The target is a DUF4442 domain-containing protein from Draconibacterium.

Target sequence: MNTIDLPLNKHTGLKKMAKSTDYIFTMPPDEKLLNHLGTLHAGALFILAEATSGEFLLEEFKTVVNKVVPVVRKAEIKFSKPANGIVYSKADYVNSDREEALLELESRKRTNIKVKVDLYNTSRERVFSSVFCWFIIMN

Starting binder sequence: QEYEVEKFPPELKQLLKDMAKKYPNYAKNNGDKPFLERILEKGKLDPEDLLILYLLISFHFDKDGSGSISYDEFRAQVEANQ

Here is the predicted structure of the unmutated complex.
């Protein structure tokens, strides 16, 4: 299963960024995604950020993807500037790393991971910041 | 590392001018000039500018349903002309 292939994500037109970059997804400023001010709707930004968080985890945990059930338990979001034009995303761990999380998952059959997702505009301004709290359980 | 617009392939330079003219607000920002206008005035791009330029070009061609080259292929073509 690919994050982009989920129907809601496909509807937004989001695209995967090249792996040679530090970024994960980008979203076009399609008319259907704009609010009444001509900027990207807050809901569209959330969809982009949630998809980014999920893709980050799928890639980080690809060796165990068939053995786990990841669930988002909490998301903290800040809208800091209007999202004019194209927006692109970056994700990282908050307070952990891949090896630490995999070791905990192996020993305890579950782990909690916080993923930070930031969204940027064409002026490289951060327009949206978030932390997604994932709970991952071995099947 | 910086990329000079004057050293871009002629077709790419023309595309930038056409896109900037046709879509003046395509990448409008909070008070800033549109991205394409800024690039044409500066004449230079750093690596992140080149990535943003690629995103604009990629979405531009996606509206037609036509395929586009990958970012790595795009970057390689730009670098070959520098």
């Amino acid at each position: 299963m690919n994050t982009i292939d989920l129907p809601l994500n496909k509807h937004t037109g989001l695209k995967k960024m090249a792996k040679s970059t530090d970024y994960i997804f980008t979203m076009p400023p399609d008319e259907k995604l704009l609010n009444h001010l001509g900027t990207l709707h807050a809901g569209a930004l959330f969809i982009l950020a949630e998809a980014t968080s999920g893709e980050f985890l799928l890639e980080e945990f690809k060796t165990v993807v068939n053995k786990v059930v990841p669930v988002v338990r909490k998301a903290e979001i800040k809208f800091s500037k209007p999202a004019n034009g194209i927006v692109y995303s970056k994700a990282d761990y908050v307070n952990s790393d891949r090896e630490e999380a995999l070791l905990e998952l192996e020993s305890r059959k579950r782990t909690n991971i916080k993923v930070k997702v930031d969204l940027y505009n064409t002026s490289r301004e951060r327009v949206f910041s978030s932390v997604f709290c994932w709970f991952i359980i071995m099947n | 590392q910086e990329y000079e617009v004057e050293k871009f392939p002629p077709e790419l330079k023309q595309l930038l001018k056409d896109m900037a003219k046709k879509y003046p607000n395509y990448a409008k920002n909070n008070g800033d000039k549109p991205f394409l206008e800024r690039i044409l005035e500066k004449g230079k791009l750093d690596p992140e500018d080149l990535l943003i330029l690629y995103l604009l070009i990629s979405f531009h061609f996606d509206k037609d349903g036509s395929g586009s080259i990958s970012y790595d292929e795009f970057r390689a073509q730009v670098e070959a002309n520098q």

Every structure and binding outcome here is a prediction from computer modeling, not a measurement.

## Step 1: F35N, D46N, D49E and L56F

Carrying F35N, D46N, D49E and L56F, the binder was predicted to bind far more weakly than the parent sequence (the best design so far). No reliable pose emerged. The binder's Asp46 and Asp49 had formed salt bridges with target Arg124, while Phe35 and Leu56 had rested on target Thr122 and Ile86. Removing a charge while reshaping those contacts may have been too much, and the set was dropped.

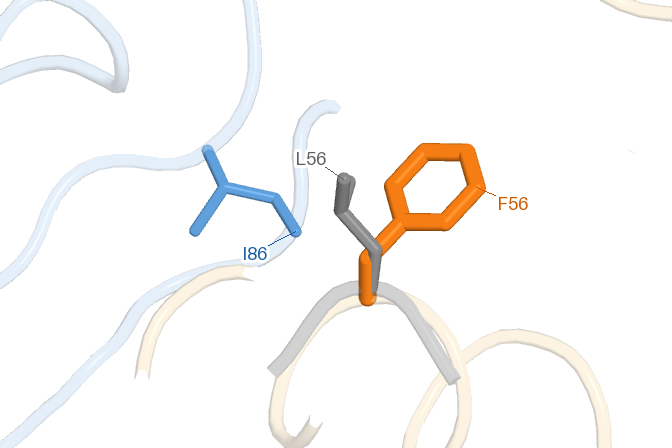
L56F near target Ile86, overlaid on the parent's pose, with the old side chain gray, the new one orange and target residues blue. Each close-up shows one of several predicted models, with close polar atoms joined by dashes; only those that persist from model to model count as bonds in the text.

## Step 2: N29G, L55I, F59Y and Y71F

The binder bearing N29G, L55I, F59Y and Y71F was expected to engage the target about as tightly as the parent. Ile55 and Phe71 preserved the old packing. Gly29 gave up a hydrogen bond to target Ser123, while Tyr59 left target Ile86 but hydrogen-bonded to the backbone of target Gly13 and Thr26. Gains and losses may have canceled, and the parent stayed.

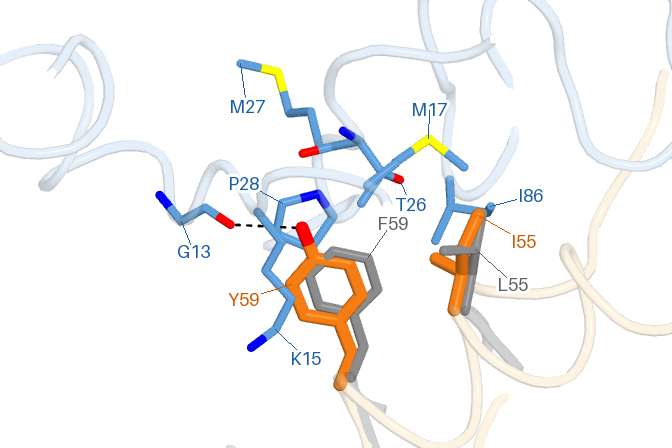
F59Y and L55I with target Gly13, Met17, Thr26, Pro28 and Ile86.

## Step 3: D32Y, R38L, L51I and L55F

Against the parent, the D32Y, R38L, L51I and L55F variant lost heavily on predicted affinity, and its placement was uncertain. Leucine could not replace binder Arg38's hydrogen bond to the backbone of target Thr122. Phenylalanine may also have crowded Leu55's place among target Met17, Thr26, Ile86 and Tyr88. All four mutations were discarded.

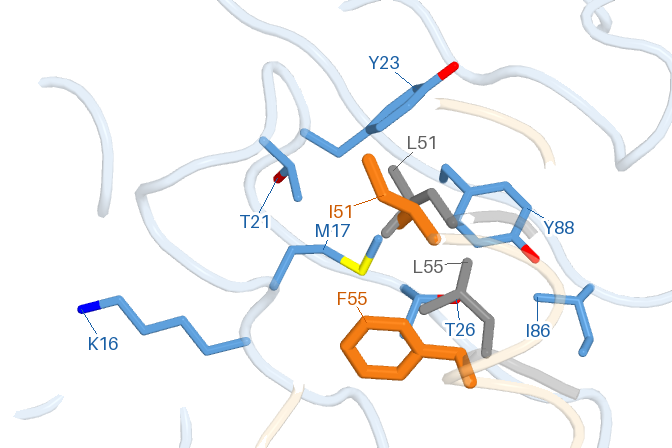
L55F and L51I with target Met17, Thr21, Tyr23, Ile86 and Tyr88.

## Step 4: S58E

The S58E variant's modeled grip was about the same as before. The binder's Ser58 had hydrogen-bonded to target Lys15, but Glu58 found no lasting partner despite its complementary charge. The serine's bond appeared dispensable, or was offset by a new one from binder Arg38 to target Ser123. The mutation was not kept.

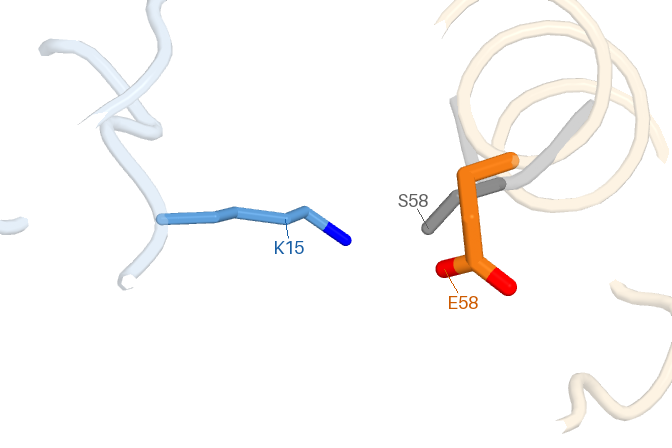
S58E beside target Lys15.

## Step 5: N30H, R38N, L56Y and Y71T

With N30H, R38N, L56Y and Y71T, the complex was predicted to be far less stable, and it could not be modeled reliably. The binder's Asn30 and Arg38 had supplied hydrogen bonds around target Asn84 and Thr122, Leu56 had touched target Ile86, and Tyr71 had covered target Ala18 and Thr21. With all these disturbed, no single cause stood out, and the parent remained.

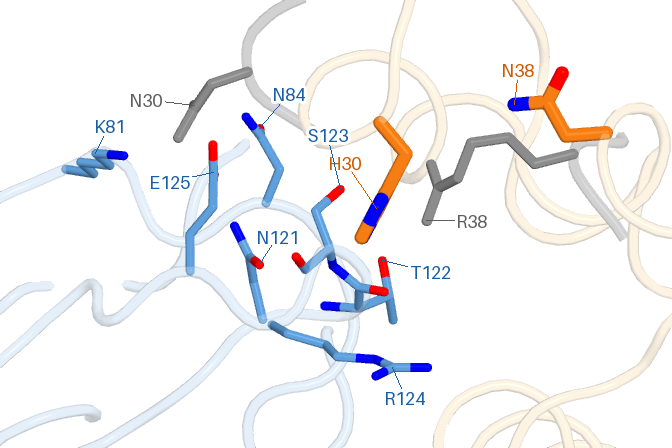
N30H and R38N overlaid on the parent's pose, near target Asn84, Thr122 and Glu125.

## Step 6: N30L, F35L, E48W and R75L

Carrying N30L, F35L, E48W and R75L, the binder fell far short of the parent in predicted binding. None of the new leucines held a steady contact. Trp48 lay against target Tyr88, Thr122 and Arg124 but lacked Glu48's hydrogen bonds to target Tyr23 and Tyr88. Added bulk apparently did not repay the lost polar contacts, and the set was rejected.

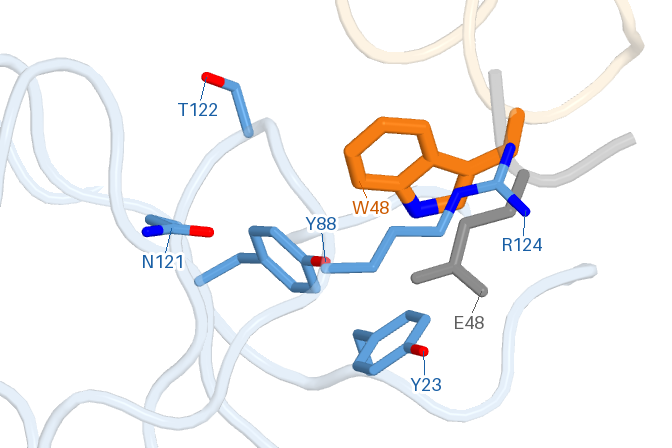
E48W among target Tyr23, Tyr88, Thr122 and Arg124.

## Step 7: D32F, E48M, I52V and D62S

The binder bearing D32F, E48M, I52V and D62S was predicted to engage the target less tightly. In a shifted pose, Phe32 reached target Pro29, Gly85 and Ile86, and Val52 kept its predecessor's partners. However, Met48 lost the hydrogen bonds to the target tyrosines, and Ser62 lost the salt bridge to target Lys15. Those losses may have outweighed the new packing, and the parent stood.

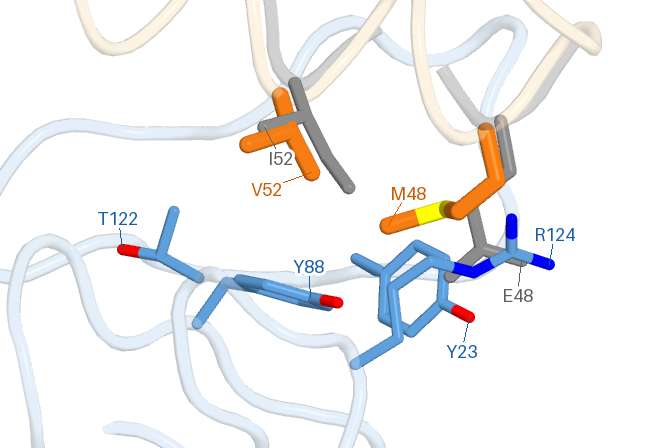
E48M and I52V with target Tyr23, Tyr88, Thr122 and Arg124.

## Step 8: F59L

The F59L variant lost by a wide margin on computed affinity. The binder's Phe59, on helix 3, had spread across target Lys15, Thr26, Met27, Pro28 and Ile86, whereas leucine touched only target Pro29. This patch seemed to need a broad aromatic ring, so Phe59 stayed.

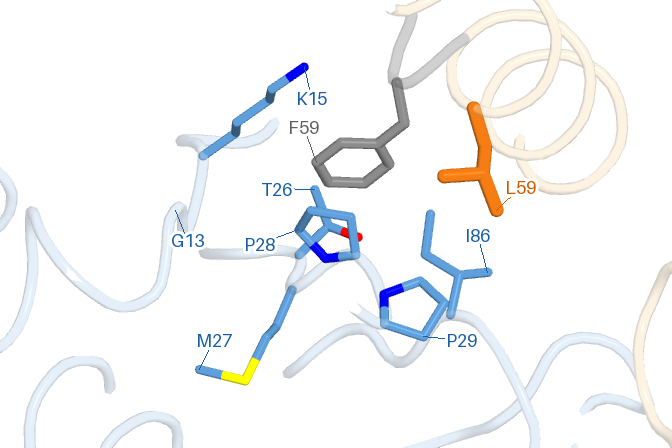
F59L with target Lys15, Thr26, Met27, Pro28, Pro29 and Ile86.

## Step 9: E48F

The E48F variant's predicted grip was looser than before. Phe48 sat against target Tyr23, Tyr88 and Arg124 but could not hydrogen-bond to the tyrosines. The binder's Leu51 and Leu55 also lost contact with them. Glutamate, which can accept bonds from tyrosine hydroxyls beside a positive arginine, seemed the better match and was retained.

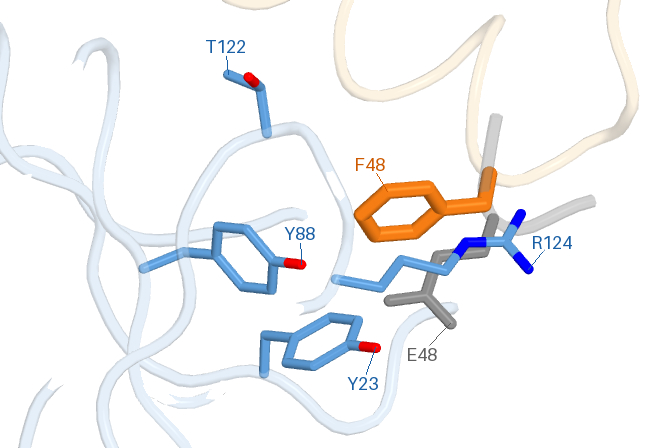
E48F with target Tyr23, Tyr88 and Arg124.

## Step 10: G31I

With G31I, the complex was predicted to be more stable. The binder's Gly31, in helix 2, had made no lasting contact. Ile31 nestled against target Asn84 and Asn121 and formed backbone hydrogen bonds with target Asn84 and Thr122. The pose shifted, taking binder Asp32 away from the like-charged target Glu125 and into a hydrogen bond with the backbone of target Ile86. Both the added packing and the relieved repulsion probably helped, and this became the parent sequence.

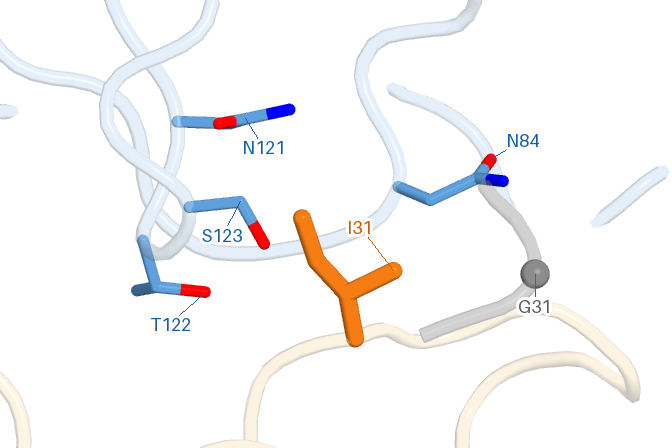
G31I with target Asn84, Asn121 and Thr122, the old binder overlaid on the new pose.

## Step 11: F59Y

Carrying F59Y, the binder roughly matched the new parent in predicted binding. Tyrosine kept the ring on target Pro28 and Pro29 and added a hydrogen bond to target Asp30. That bond may have done little more than replace bonds to water, and the mutation was set aside.

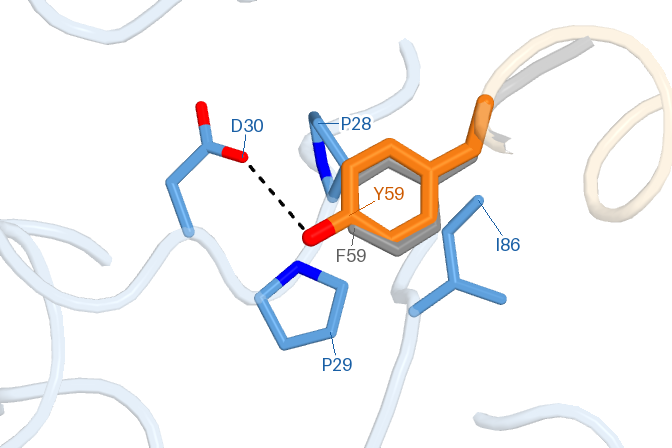
F59Y with target Pro28, Pro29 and Asp30.

## Step 12: V5I, P34A, L51I and F59Y

The binder bearing V5I, P34A, L51I and F59Y was expected to engage the target more tightly. Positions 5 and 34 made no steady contact, and Ile51 kept only target Thr21, losing Met17 and Tyr23. Tyr59 and binder Leu55 both reached target Ile86, although some hydrogen bonds disappeared elsewhere. Since F59Y alone had been neutral, the gain probably involved the other mutations. All four were carried forward.

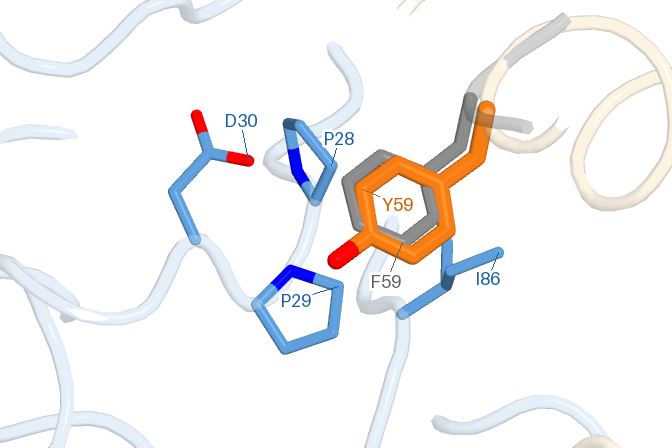
F59Y with target Pro28, Pro29, Asp30 and Ile86.

## Step 13: N29G, E48R, L55K and Y59L

The N29G, E48R, L55K and Y59L variant lost badly on predicted affinity, with no dependable pose. It put a positive charge near target Arg124, placed another in Leu55's largely hydrophobic site, and removed the ring at binder position 59. Any of these could have hurt, and none of the four was kept.

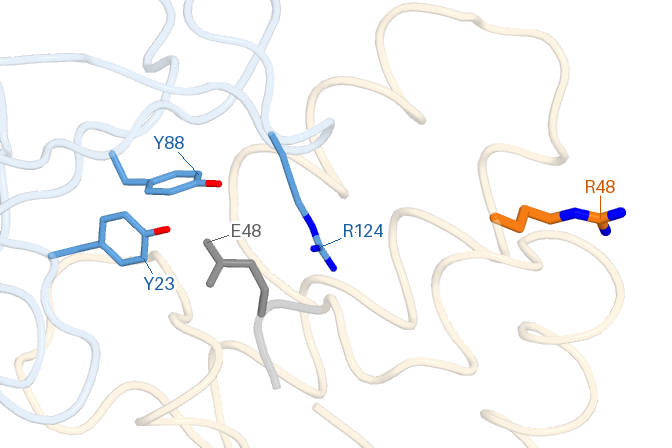
E48R overlaid on the parent's pose, near target Tyr23, Tyr88 and Arg124.

## Step 14: L55K

The L55K variant's modeled grip was far looser, and no trustworthy pose was found. The binder's Leu55 had fitted among target Met17, Thr26, Ile86 and Tyr88, none of which offers lysine an opposite charge. Burying an unpaired charge was the likely cost, and this mutation alone could have accounted for the previous step's result. Leucine stayed.

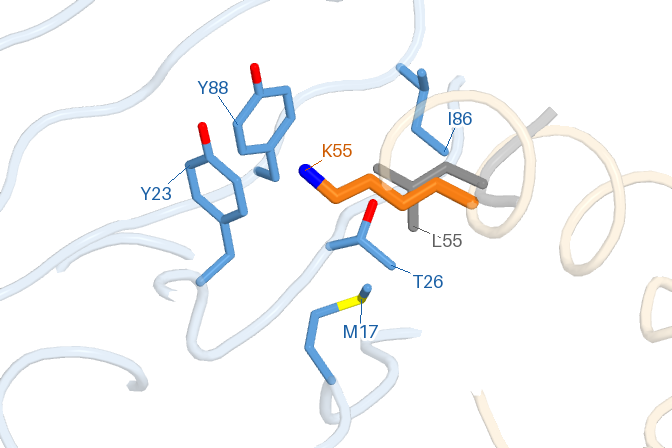
L55K among target Met17, Thr26, Ile86 and Tyr88.

## Step 15: Y26V

With Y26V, the complex was predicted to be far less stable, and the binder's position became uncertain. From a loop, the binder's Tyr26 had lain against target Pro29 and Gly85. Valine was probably too short to cover that surface or to support the loop, so tyrosine remained.

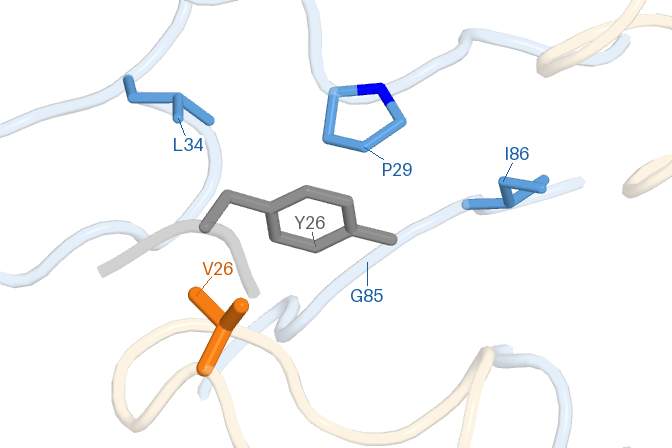
Y26V overlaid on the parent's pose, near target Pro29 and Gly85.

## Step 16: K22N, I57V, D64T and S68E

Carrying K22N, I57V, D64T and S68E, the binder outperformed the parent in predicted binding. None of these positions steadily touched the target before or after, so their contacts did not explain the gain. Elsewhere, binder Asn29 gained a backbone hydrogen bond with target Asn84, and Tyr59 bonded to target Asp30, perhaps through small structural adjustments. This became the parent sequence.

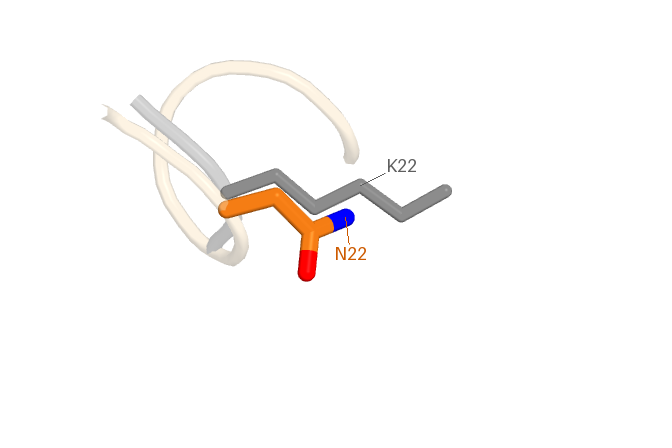
K22N, with no target residue close enough to be drawn.

## Step 17: I51M

The binder bearing I51M was predicted to engage the target about as tightly as the parent. The binder's Ile51 had touched target Thr21 and Tyr23, and methionine extended to target Met17 and Tyr88 as well. The cost of ordering a flexible side chain may have offset that extra reach, and isoleucine stayed.

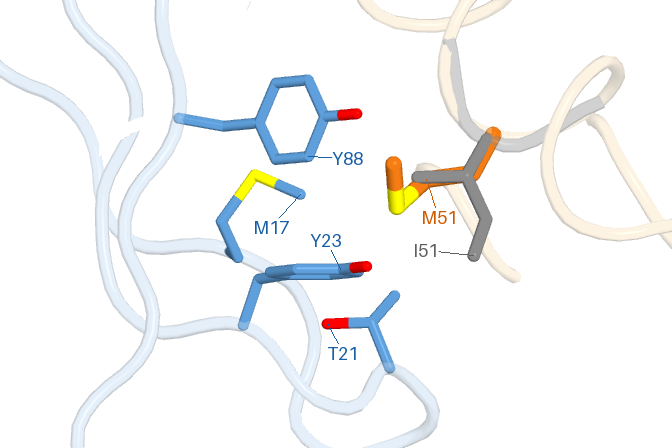
I51M with target Met17, Thr21, Tyr23 and Tyr88.

## Step 18: A27K, E48R, L55I and L56Y

The A27K, E48R, L55I and L56Y variant lost heavily on computed affinity and had no convincing pose. Lysine and tyrosine added bulk where binder Ala27 had met target Gly38 and Leu56 had met target Ile86. Arg48 again risked repelling target Arg124. L55I had been tolerated in step 2, making it a less likely cause, but the whole set was dropped.

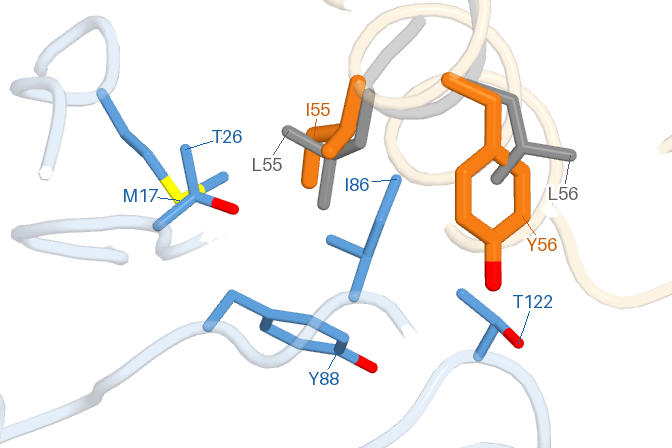
L55I and L56Y overlaid on the parent's pose, near target Met17, Thr26, Ile86 and Tyr88.

## Step 19: L55E

The L55E variant's predicted grip was looser than before. Glu55 still touched target Met17 and Thr26 but lost Ile86 and Tyr88, and binder Tyr59 also slipped off target Ile86. New contacts with target Thr122 and Tyr88 elsewhere did not compensate. The site appeared to disfavor either charge, so leucine was kept.

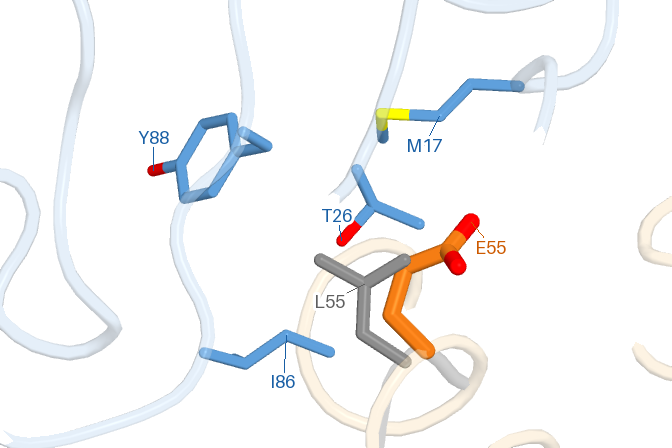
L55E among target Met17, Thr26, Ile86 and Tyr88.

## The final design

The best design came from step 16 and carried V5I, K22N, G31I, P34A, L51I, I57V, F59Y, D64T and S68E. It had a confidently modeled interface and was predicted to bind far better than the starting binder.

Final binder sequence: QEYEIEKFPPELKQLLKDMAKNYPNYAKNNIDKAFLERILEKGKLDPEDLIILYLLVSYHFDKTGSGEISYDEFRAQVEANQ

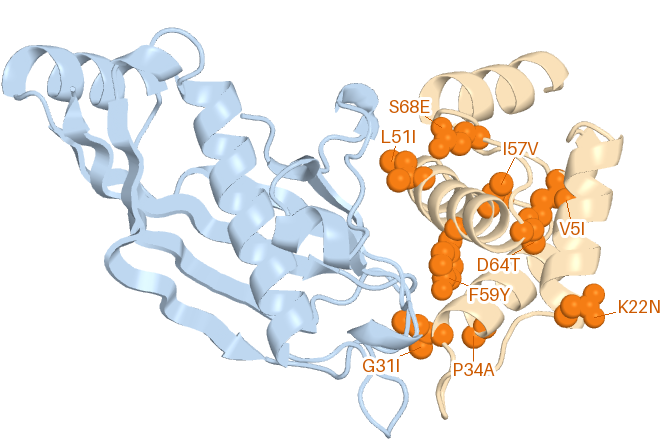
The final complex, with the target pale blue, the binder pale orange and side chains that differ from the start as orange spheres.

## What this target wants

The predictions favored a hydrophobic face on the binder's helix 3, with Leu55 among target Met17, Thr26, Ile86 and Tyr88 and an aromatic ring at position 59 over target Pro28 and Pro29. Either phenylalanine or tyrosine served there, and position 51 accepted several aliphatic side chains. Outside that helix, they favored binder Tyr26 against target Pro29 and Gly85, and Ile31 against target Asn84 and Asn121.

Around this packing, the best-predicted design kept acidic residues: Glu48 bonded to target Tyr23, Asp46 and Asp49 paired with target Arg124, and Asp62 paired with target Lys15. Of these, only Glu48 was tested alone.

The predictions argued against a charge at binder position 55, smaller aliphatic side chains at 26 or 59, and a hydrophobic replacement for Glu48. Arginine at 48 and aromatic residues at 56 also looked risky, though they were only tried alongside other mutations.